# Mutating a minibinder against a DUF3800 domain-containing protein

The target is a DUF3800 domain-containing protein from an unclassified Akkermansia.

Target sequence: MHKPLRIVFLAYNNVITPRDNKMIKEIVFLRDSAGNVSDVTINILCPVKAEQMKWKSQVEITHCHSSLGGKASIYNTTQLLSLRTALLFVDRILEDLVKDRQGVLFFSKEGAVNDDPGDQYLFRMSDKLI

Starting binder sequence: SREIFPDYEKLMKEAGLPFDQDVHQKVQADALHLLVKYAKKHGITDVDEKERILIEKARQILRNYKRKLDELQ

The two are predicted to dock like this:
Amino acid sequence: MHKPLRIVFLAYNNVITPRDNKMIKEIVFLRDSAGNVSDVTINILCPVKAEQMKWKSQVEITHCHSSLGGKASIYNTTQLLSLRTALLFVDRILEDLVKDRQGVLFFSKEGAVNDDPGDQYLFRMSDKLI
Amino acid sequence: SREIFPDYEKLMKEAGLPFDQDVHQKVQADALHLLVKYAKKHGITDVDEKERILIEKARQILRNYKRKLDELQ
């Protein structure tokens, strides 16, 4: 089999639907207290104009193919402010997941398997109000 | 299904808080996080009930924040 690059290019050049406007698709890896490694996927859609002069960011976070709260919609007056609010929500979900599993997040599967401190994924923003 | 979009600026005013963009962003993120946890734990799928819970969580967060600010005064 040749390099599959041509097939991938044709798929990417196919019809783009509104549901295919992902801005961020990121995969990180959770090592729990027992040493088990699992996938965490973060999807954020490109902010779109919503009603009432607001911008909407849509976020979905999954752990082992299970959604951690469905597709959340987050609103603010500008694209950048709606995105920042979405990132705050991601921070809350990841912190909760790490705490609940007594685990650590890693950039790569290899780093998670090896418990490599240089590969630890740190996504920190600001303190909660609560 | 309809989208849930509380008027967080109004909720901040009800709690006795001046508008602050950082607080507005944080209450939205924090309340949505609490809704996600609560809805998963209790199997809540109805959009009207989710909206009620989201608003109540946001009110709780803002009241607690106002109380903390007043304690610093």

None of these binders has been made or assayed, so every structure and binding effect below is a computed prediction.

## Along the binder's second helix

Q28->L with K37->R may render the binder far less potent than the template, which for now is the starting sequence. Both sites lie on helix 2. Binder Q28 rests against target I74 and T85 and hydrogen-bonds to the backbone of target Y75, while binder K37 forms a salt bridge with target D96. The variant cannot be placed reliably on the target. Arginine keeps the positive charge, but leucine cannot make the hydrogen bond, so I suspect position 28, although a paired change cannot prove it.

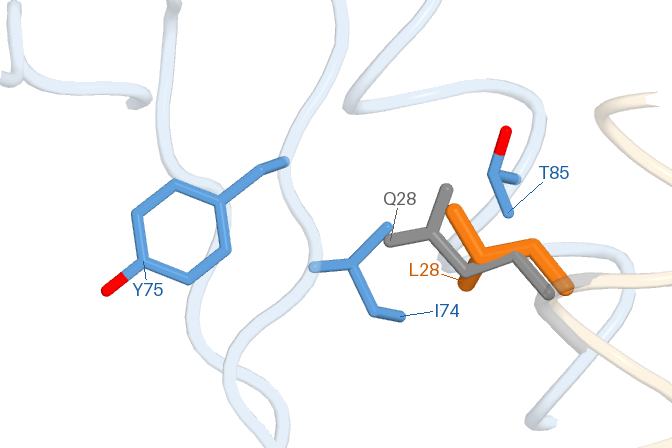
Q28->L beside target I74, Y75 and T85, with the old side chain gray, the new one orange and target residues blue. These views use one predicted model apiece and draw its polar contacts as dashes; the discussion ignores those that don't recur across predictions.

Introducing K26->N and V27->I into the binder sharply decreases its predicted affinity. In the template, binder K26 leans on target L129, and binder V27 only grazes it. Asparagine lacks the long carbon stretch that lets lysine cover a leucine, which could matter here. However, this design yields no trustworthy complex either, so there are no new contacts to check that idea against.

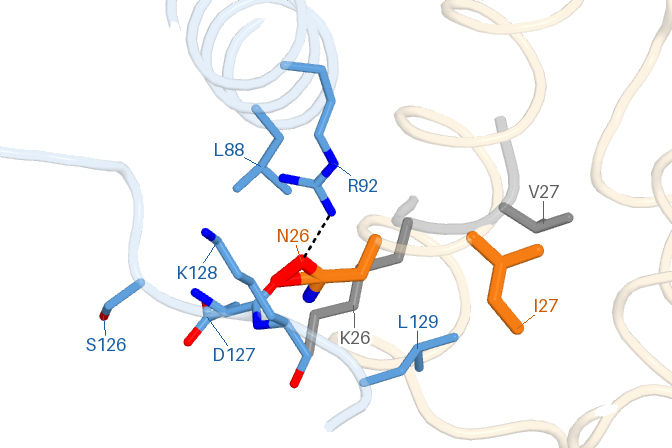
K26->N and V27->I near target R92, D127, K128 and L129.

Of the template and the design carrying Q25->M and K37->Y, the better predicted binder is the template. Binder Q25 hydrogen-bonds to target R84 and touches target T85. Methionine lies against target L81 and R84 without that bond, and binder D22 also loses its salt bridge to R84. At binder position 37, tyrosine trades the salt bridge with target D96 for contact with target L68. The added nonpolar contact apparently does not repay the lost polar pairings.

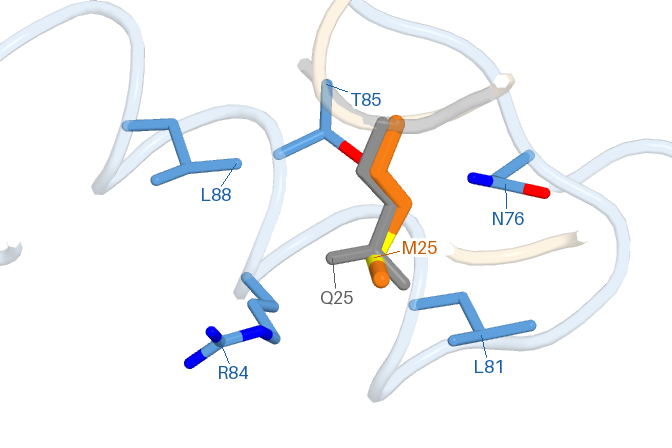
Q25->M among target L81, R84 and T85.

After K40->T and K57->F, the binder is predicted to hold the target more tightly than the template does. Binder K40, toward the end of helix 2, only brushes target L68. The shorter threonine settles against target S67 and hydrogen-bonds to its backbone. Binder position 57, on helix 3, makes no lasting target contact as either residue. T40 offers the visible explanation, but F57 could help through the binder's own fold. Both mutations enter the template.

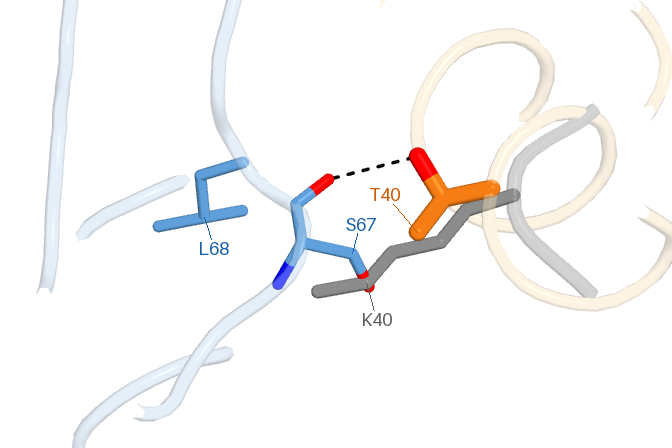
K40->T next to target S67 and L68.

## Helix 2 opposite target Y75, R84 and L129

For K26->A with Q28->V, the model predicts impaired binding. Alanine at binder position 26 still reaches target L129 and also touches target D127. Valine at 28 keeps the contact with target T85 but loses target I74 and the hydrogen bond to the target Y75 backbone. Elsewhere, binder D22 ends up near the like-charged target D127, and binder T40 loses its hydrogen bond. Removing the glutamine amide is again a plausible cost, though not an isolated one.

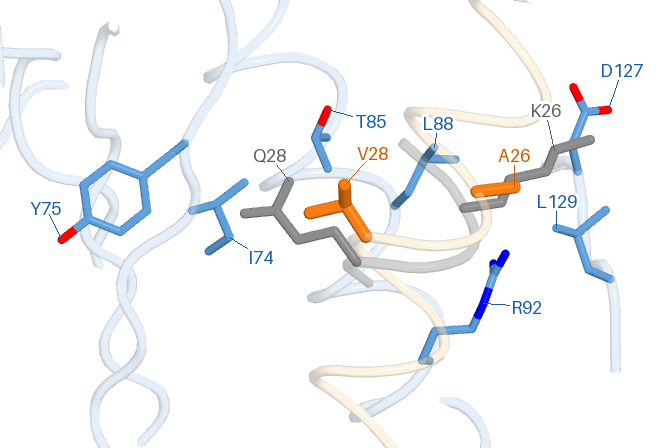
K26->A and Q28->V with target I74, Y75, T85, D127 and L129.

D22->E leaves the binder's predicted hold on the target about as it was. Binder D22 forms a salt bridge with target R84, whereas the longer glutamate gives this up and just skims target S126. Meanwhile, binder K26 gains a hydrogen bond to the backbone of target D127. Either that compensates or the salt bridge is worth little, as is common for exposed ion pairs. The template keeps D22.

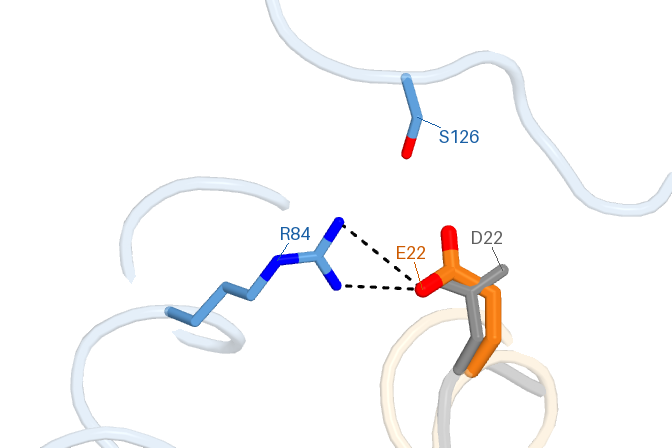
D22->E near target R84 and S126.

V27->I with Q28->E may make the binder less potent than the template. The larger isoleucine makes fuller contact with target L129. Glutamate preserves the hydrogen bond to the target Y75 backbone and the contact with target T85, but not the one with target I74. In addition, binder K26 sits near the like-charged target R84, and binder D30 loses its hydrogen bond to the target L129 backbone. Keeping the bond at position 28 is evidently not enough to protect this design.

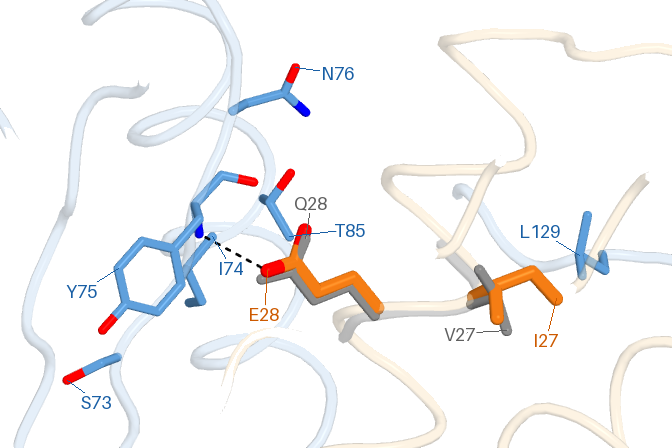
V27->I and Q28->E with target I74, Y75, T85 and L129.

Introducing H24->E into the binder increases its predicted affinity. Binder H24 makes only glancing contact with target Y75 and N76, while glutamate hydrogen-bonds to N76. A carboxylate is a good acceptor for an asparagine amide, which probably explains the gain. It comes even though binder Q21 gives up its own bond to target N76 and its contact with target L81. E24 joins the template, and this time the credit belongs to a single mutation.

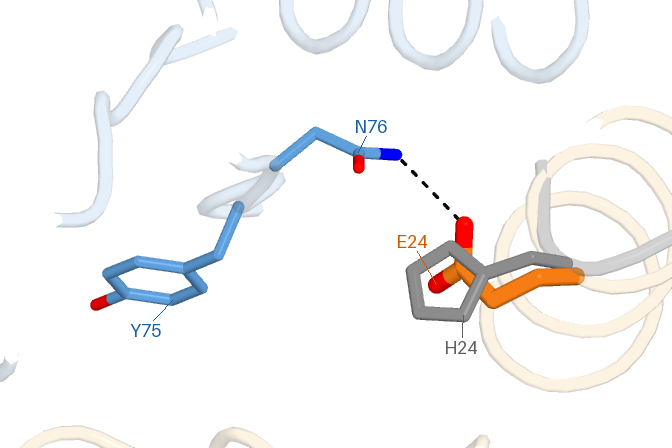
H24->E beside target Y75 and N76.

## The N-terminal loop and the nonpolar center of the interface

Between the template and a design with F5->H and Q28->R, the template is predicted to bind far better. Binder F5, in the N-terminal loop, lies against target Q52 and Y75. Histidine keeps both and adds target K54. Arginine at binder position 28 retains glutamine's contacts with target T85 and the Y75 backbone. Binder E3 loses its hydrogen bond to target Y75 and moves against the like-charged target E51, bonding to its backbone. These modest shifts do not readily explain so large a drop.

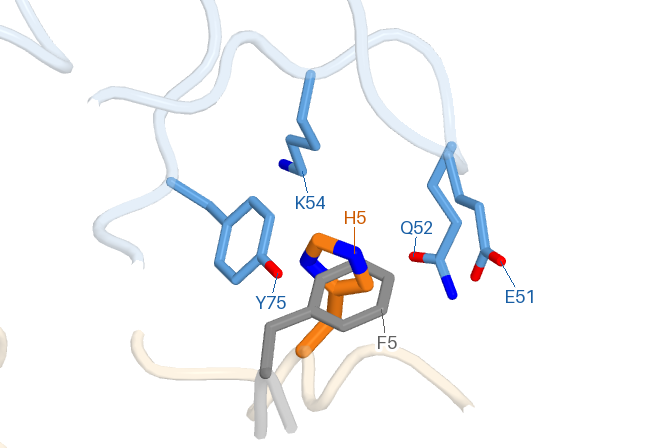
F5->H among target E51, Q52, K54 and Y75.

After F5->H and L32->T, the binder is expected to grip the target more tightly than the template does. Histidine touches target Q52 and Y75 just as phenylalanine does, and threonine, on helix 2, meets target I74 and F89 just as leucine does. The only new feature is binder E3 approaching the like-charged target E51, so the contacts do not account for the gain. Both mutations are carried forward. Since H5 is acceptable here, R28 becomes the likelier cause of the previous design's drop.

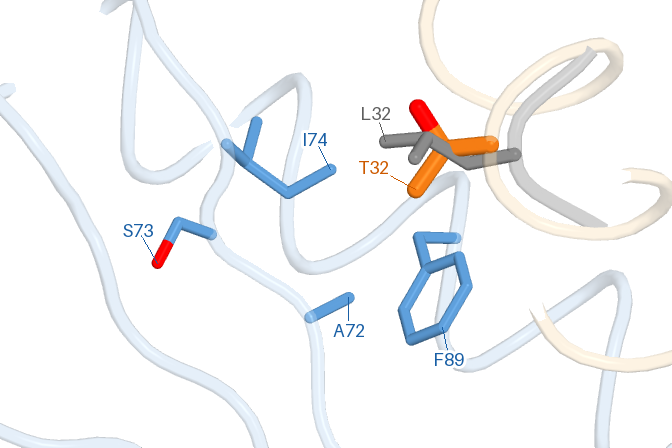
L32->T facing target I74 and F89.

The model's verdict on H33->Y is essentially unaltered binding. Binder H33 sits against target F89, R92, I93 and D96 and hydrogen-bonds to D96. Tyrosine reproduces all of this, and binder I61 picks up contact with target L129. The site seems to accept either ring, perhaps because both offer a flat face and a hydrogen-bond donor. H33 stays in the template.

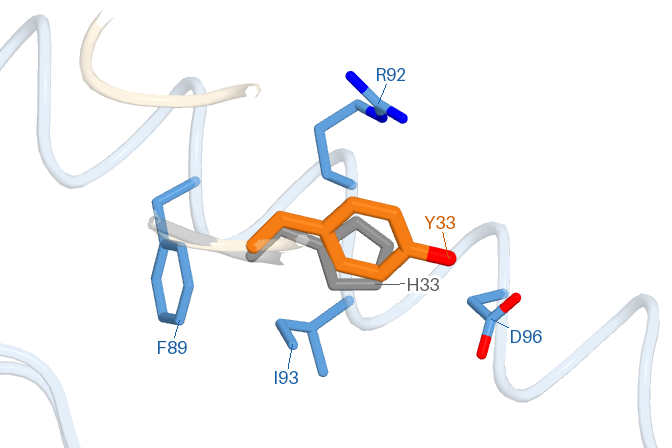
H33->Y against target F89, R92, I93 and D96.

V23->L with N64->L leaves the predicted hold on the target much looser than the template's. Binder V23 on helix 2 rests on target L129, and binder N64 on helix 3 is at the fringe of target I130. Extra leucines might seem well suited to these nonpolar partners, yet the model finds no dependable binding arrangement. Crowding or disturbed packing between the binder's helices is conceivable, but neither mutation can be singled out.

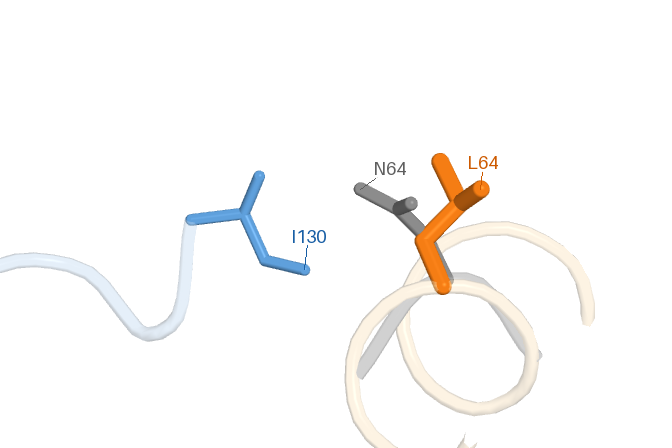
N64->L near target I130, with the variant laid onto the template's pose.

H5->E with T32->F may render the binder far less potent than the template. Glutamate at binder position 5 gains a salt bridge with target K54 and keeps target Y75, but leaves target Q52. Phenylalanine at 32 reaches target A72 as well as I74 and F89, while the neighboring binder H33 loses its hydrogen bond to target D96. The bulky ring may disturb how the helix sits, or the loop may miss its ring at position 5. Either way, new contacts do not guarantee better predicted binding.

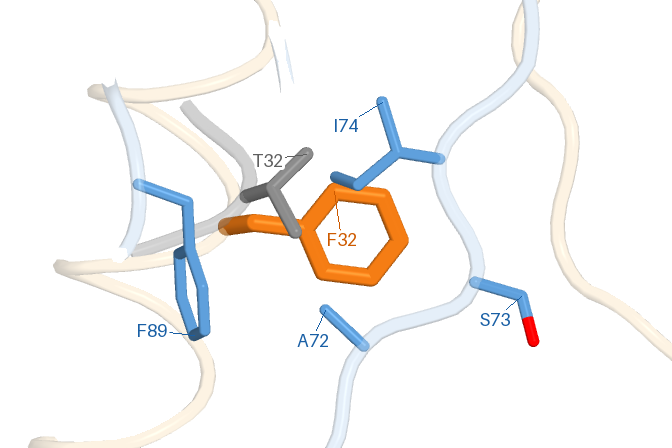
T32->F with target A72, I74 and F89.

## Polar partners of helix 2

Introducing Q28->L and D30->E greatly lowers the binder's predicted affinity. In the template, binder Q28 bonds to the target Y75 backbone, and binder D30 lies against target R92 in a salt bridge. No credible complex emerges for the variant. This also happens in the other design containing L28, where the accompanying mutation likewise conserves charge. That strengthens the suspicion against leucine here, without clearing E30.

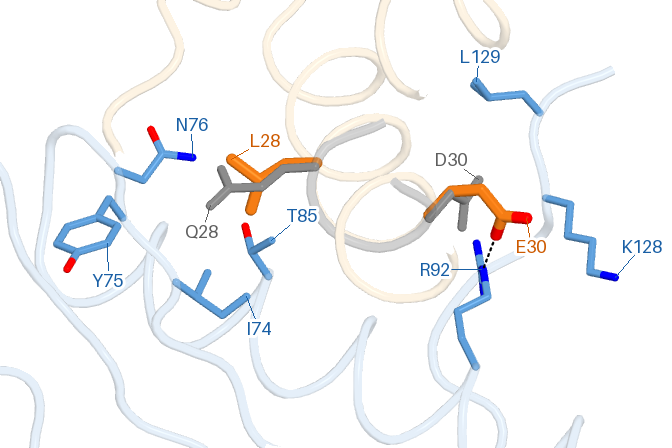
Q28->L and D30->E near target Y75, T85 and R92.

Of the template and the E24->M plus K37->R design, the template is expected to bind better. Methionine loses the hydrogen bond from binder position 24 to target N76, and binder Q21 resumes bonding to that residue. Arginine at 37 keeps the salt bridge with target D96 and adds close contact with target L68 and D96. With that end apparently intact, the missing glutamate is the more likely cost.

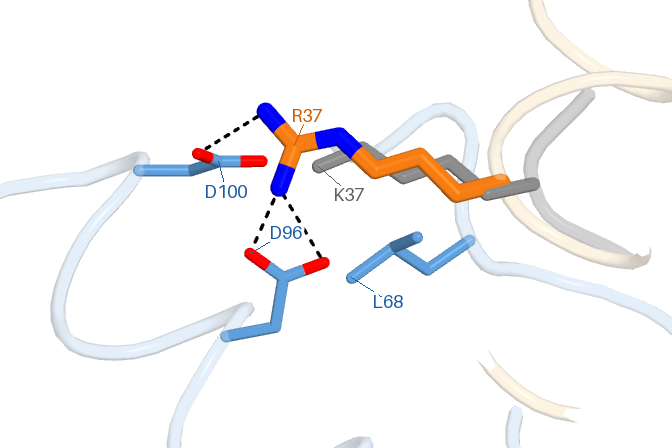
K37->R near target L68, D96 and D100.

After Q25->E, the binder is predicted to hold on more loosely than the template does. Locally the change looks attractive: the hydrogen bond to target R84 becomes a salt bridge, contact with target T85 remains, and a bond to target N76 appears. But binder D22 loses R84, and binder E24 loses N76. The clustered carboxylates probably repel one another and compete for the same partners, which neutral glutamine avoids.

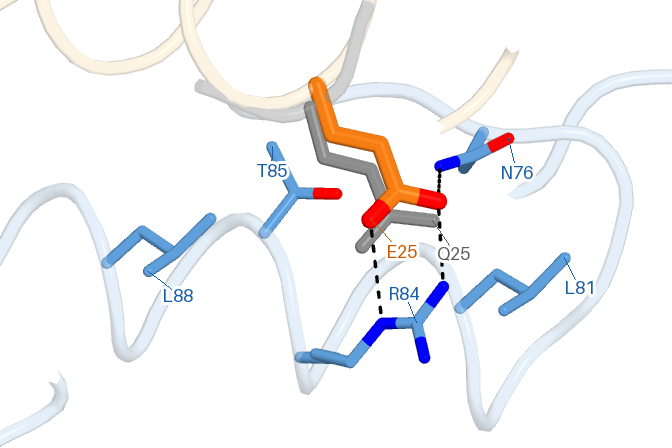
Q25->E among target N76, R84 and T85.

For E24->A, the model predicts weaker binding. Alanine makes no persistent target contact, so the hydrogen bond from binder position 24 to target N76 disappears. Binder Q21 steps in again, without restoring the predicted affinity. Together with the histidine and methionine versions, this suggests that glutamate helps through its own bond to N76, and not simply by replacing histidine. The template keeps E24.

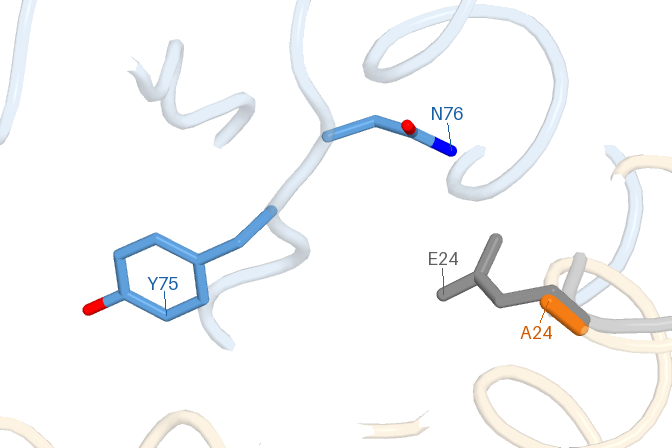
E24->A beside target Y75 and N76.

## What the target wants from a binder

The best design carries F5->H, H24->E, L32->T, K40->T and K57->F. It is predicted to bind far better than the starting binder, with a confidently modelled interface.

Final binder sequence: SREIHPDYEKLMKEAGLPFDQDVEQKVQADATHLLVKYATKHGITDVDEKERILIEFARQILRNYKRKLDELQ

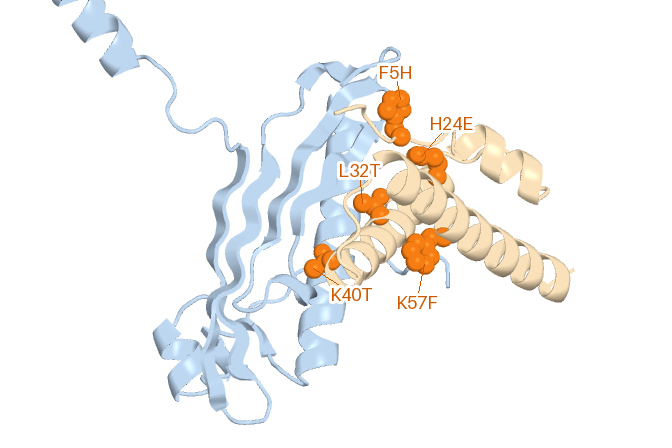
The whole final complex, with the target pale blue, the binder pale orange and side chains that differ from the start as orange spheres.

The predictions favor an interface carried by helix 2, with modestly sized side chains at its center. Binder A29, T32 and V36 cover target F89, with A29 also meeting target L88 and T32 meeting target I74. Beside them, binder position 33 suits a ring that can hydrogen-bond to target D96, either histidine or tyrosine.

Around that center, they favor well-matched polar residues: binder E24 for target N76, neutral Q25 for target R84, and Q28 for the target Y75 backbone. Every design replacing Q28 fares worse, although each carries a second mutation. Binder D30 and K37 supply opposite charges for target R92 and D96, while the D22 salt bridge looks dispensable.

At the edges, binder T40 fits against target S67, and binder H5 lies along target Q52 and Y75, with E3 pairing with target K56. Binder V23, K26, Y65 and K68 cover the target's L129 and I130 patch. The individual contributions of H5, T32, T40 and F57 remain unresolved, because they arrive in pairs.

The predictions argue against another acid at binder position 25 and against trading the polar contacts at 24, 25 or 28 for nonpolar side chains. More tentatively, they also discourage extra bulk at 23, 32 or 64.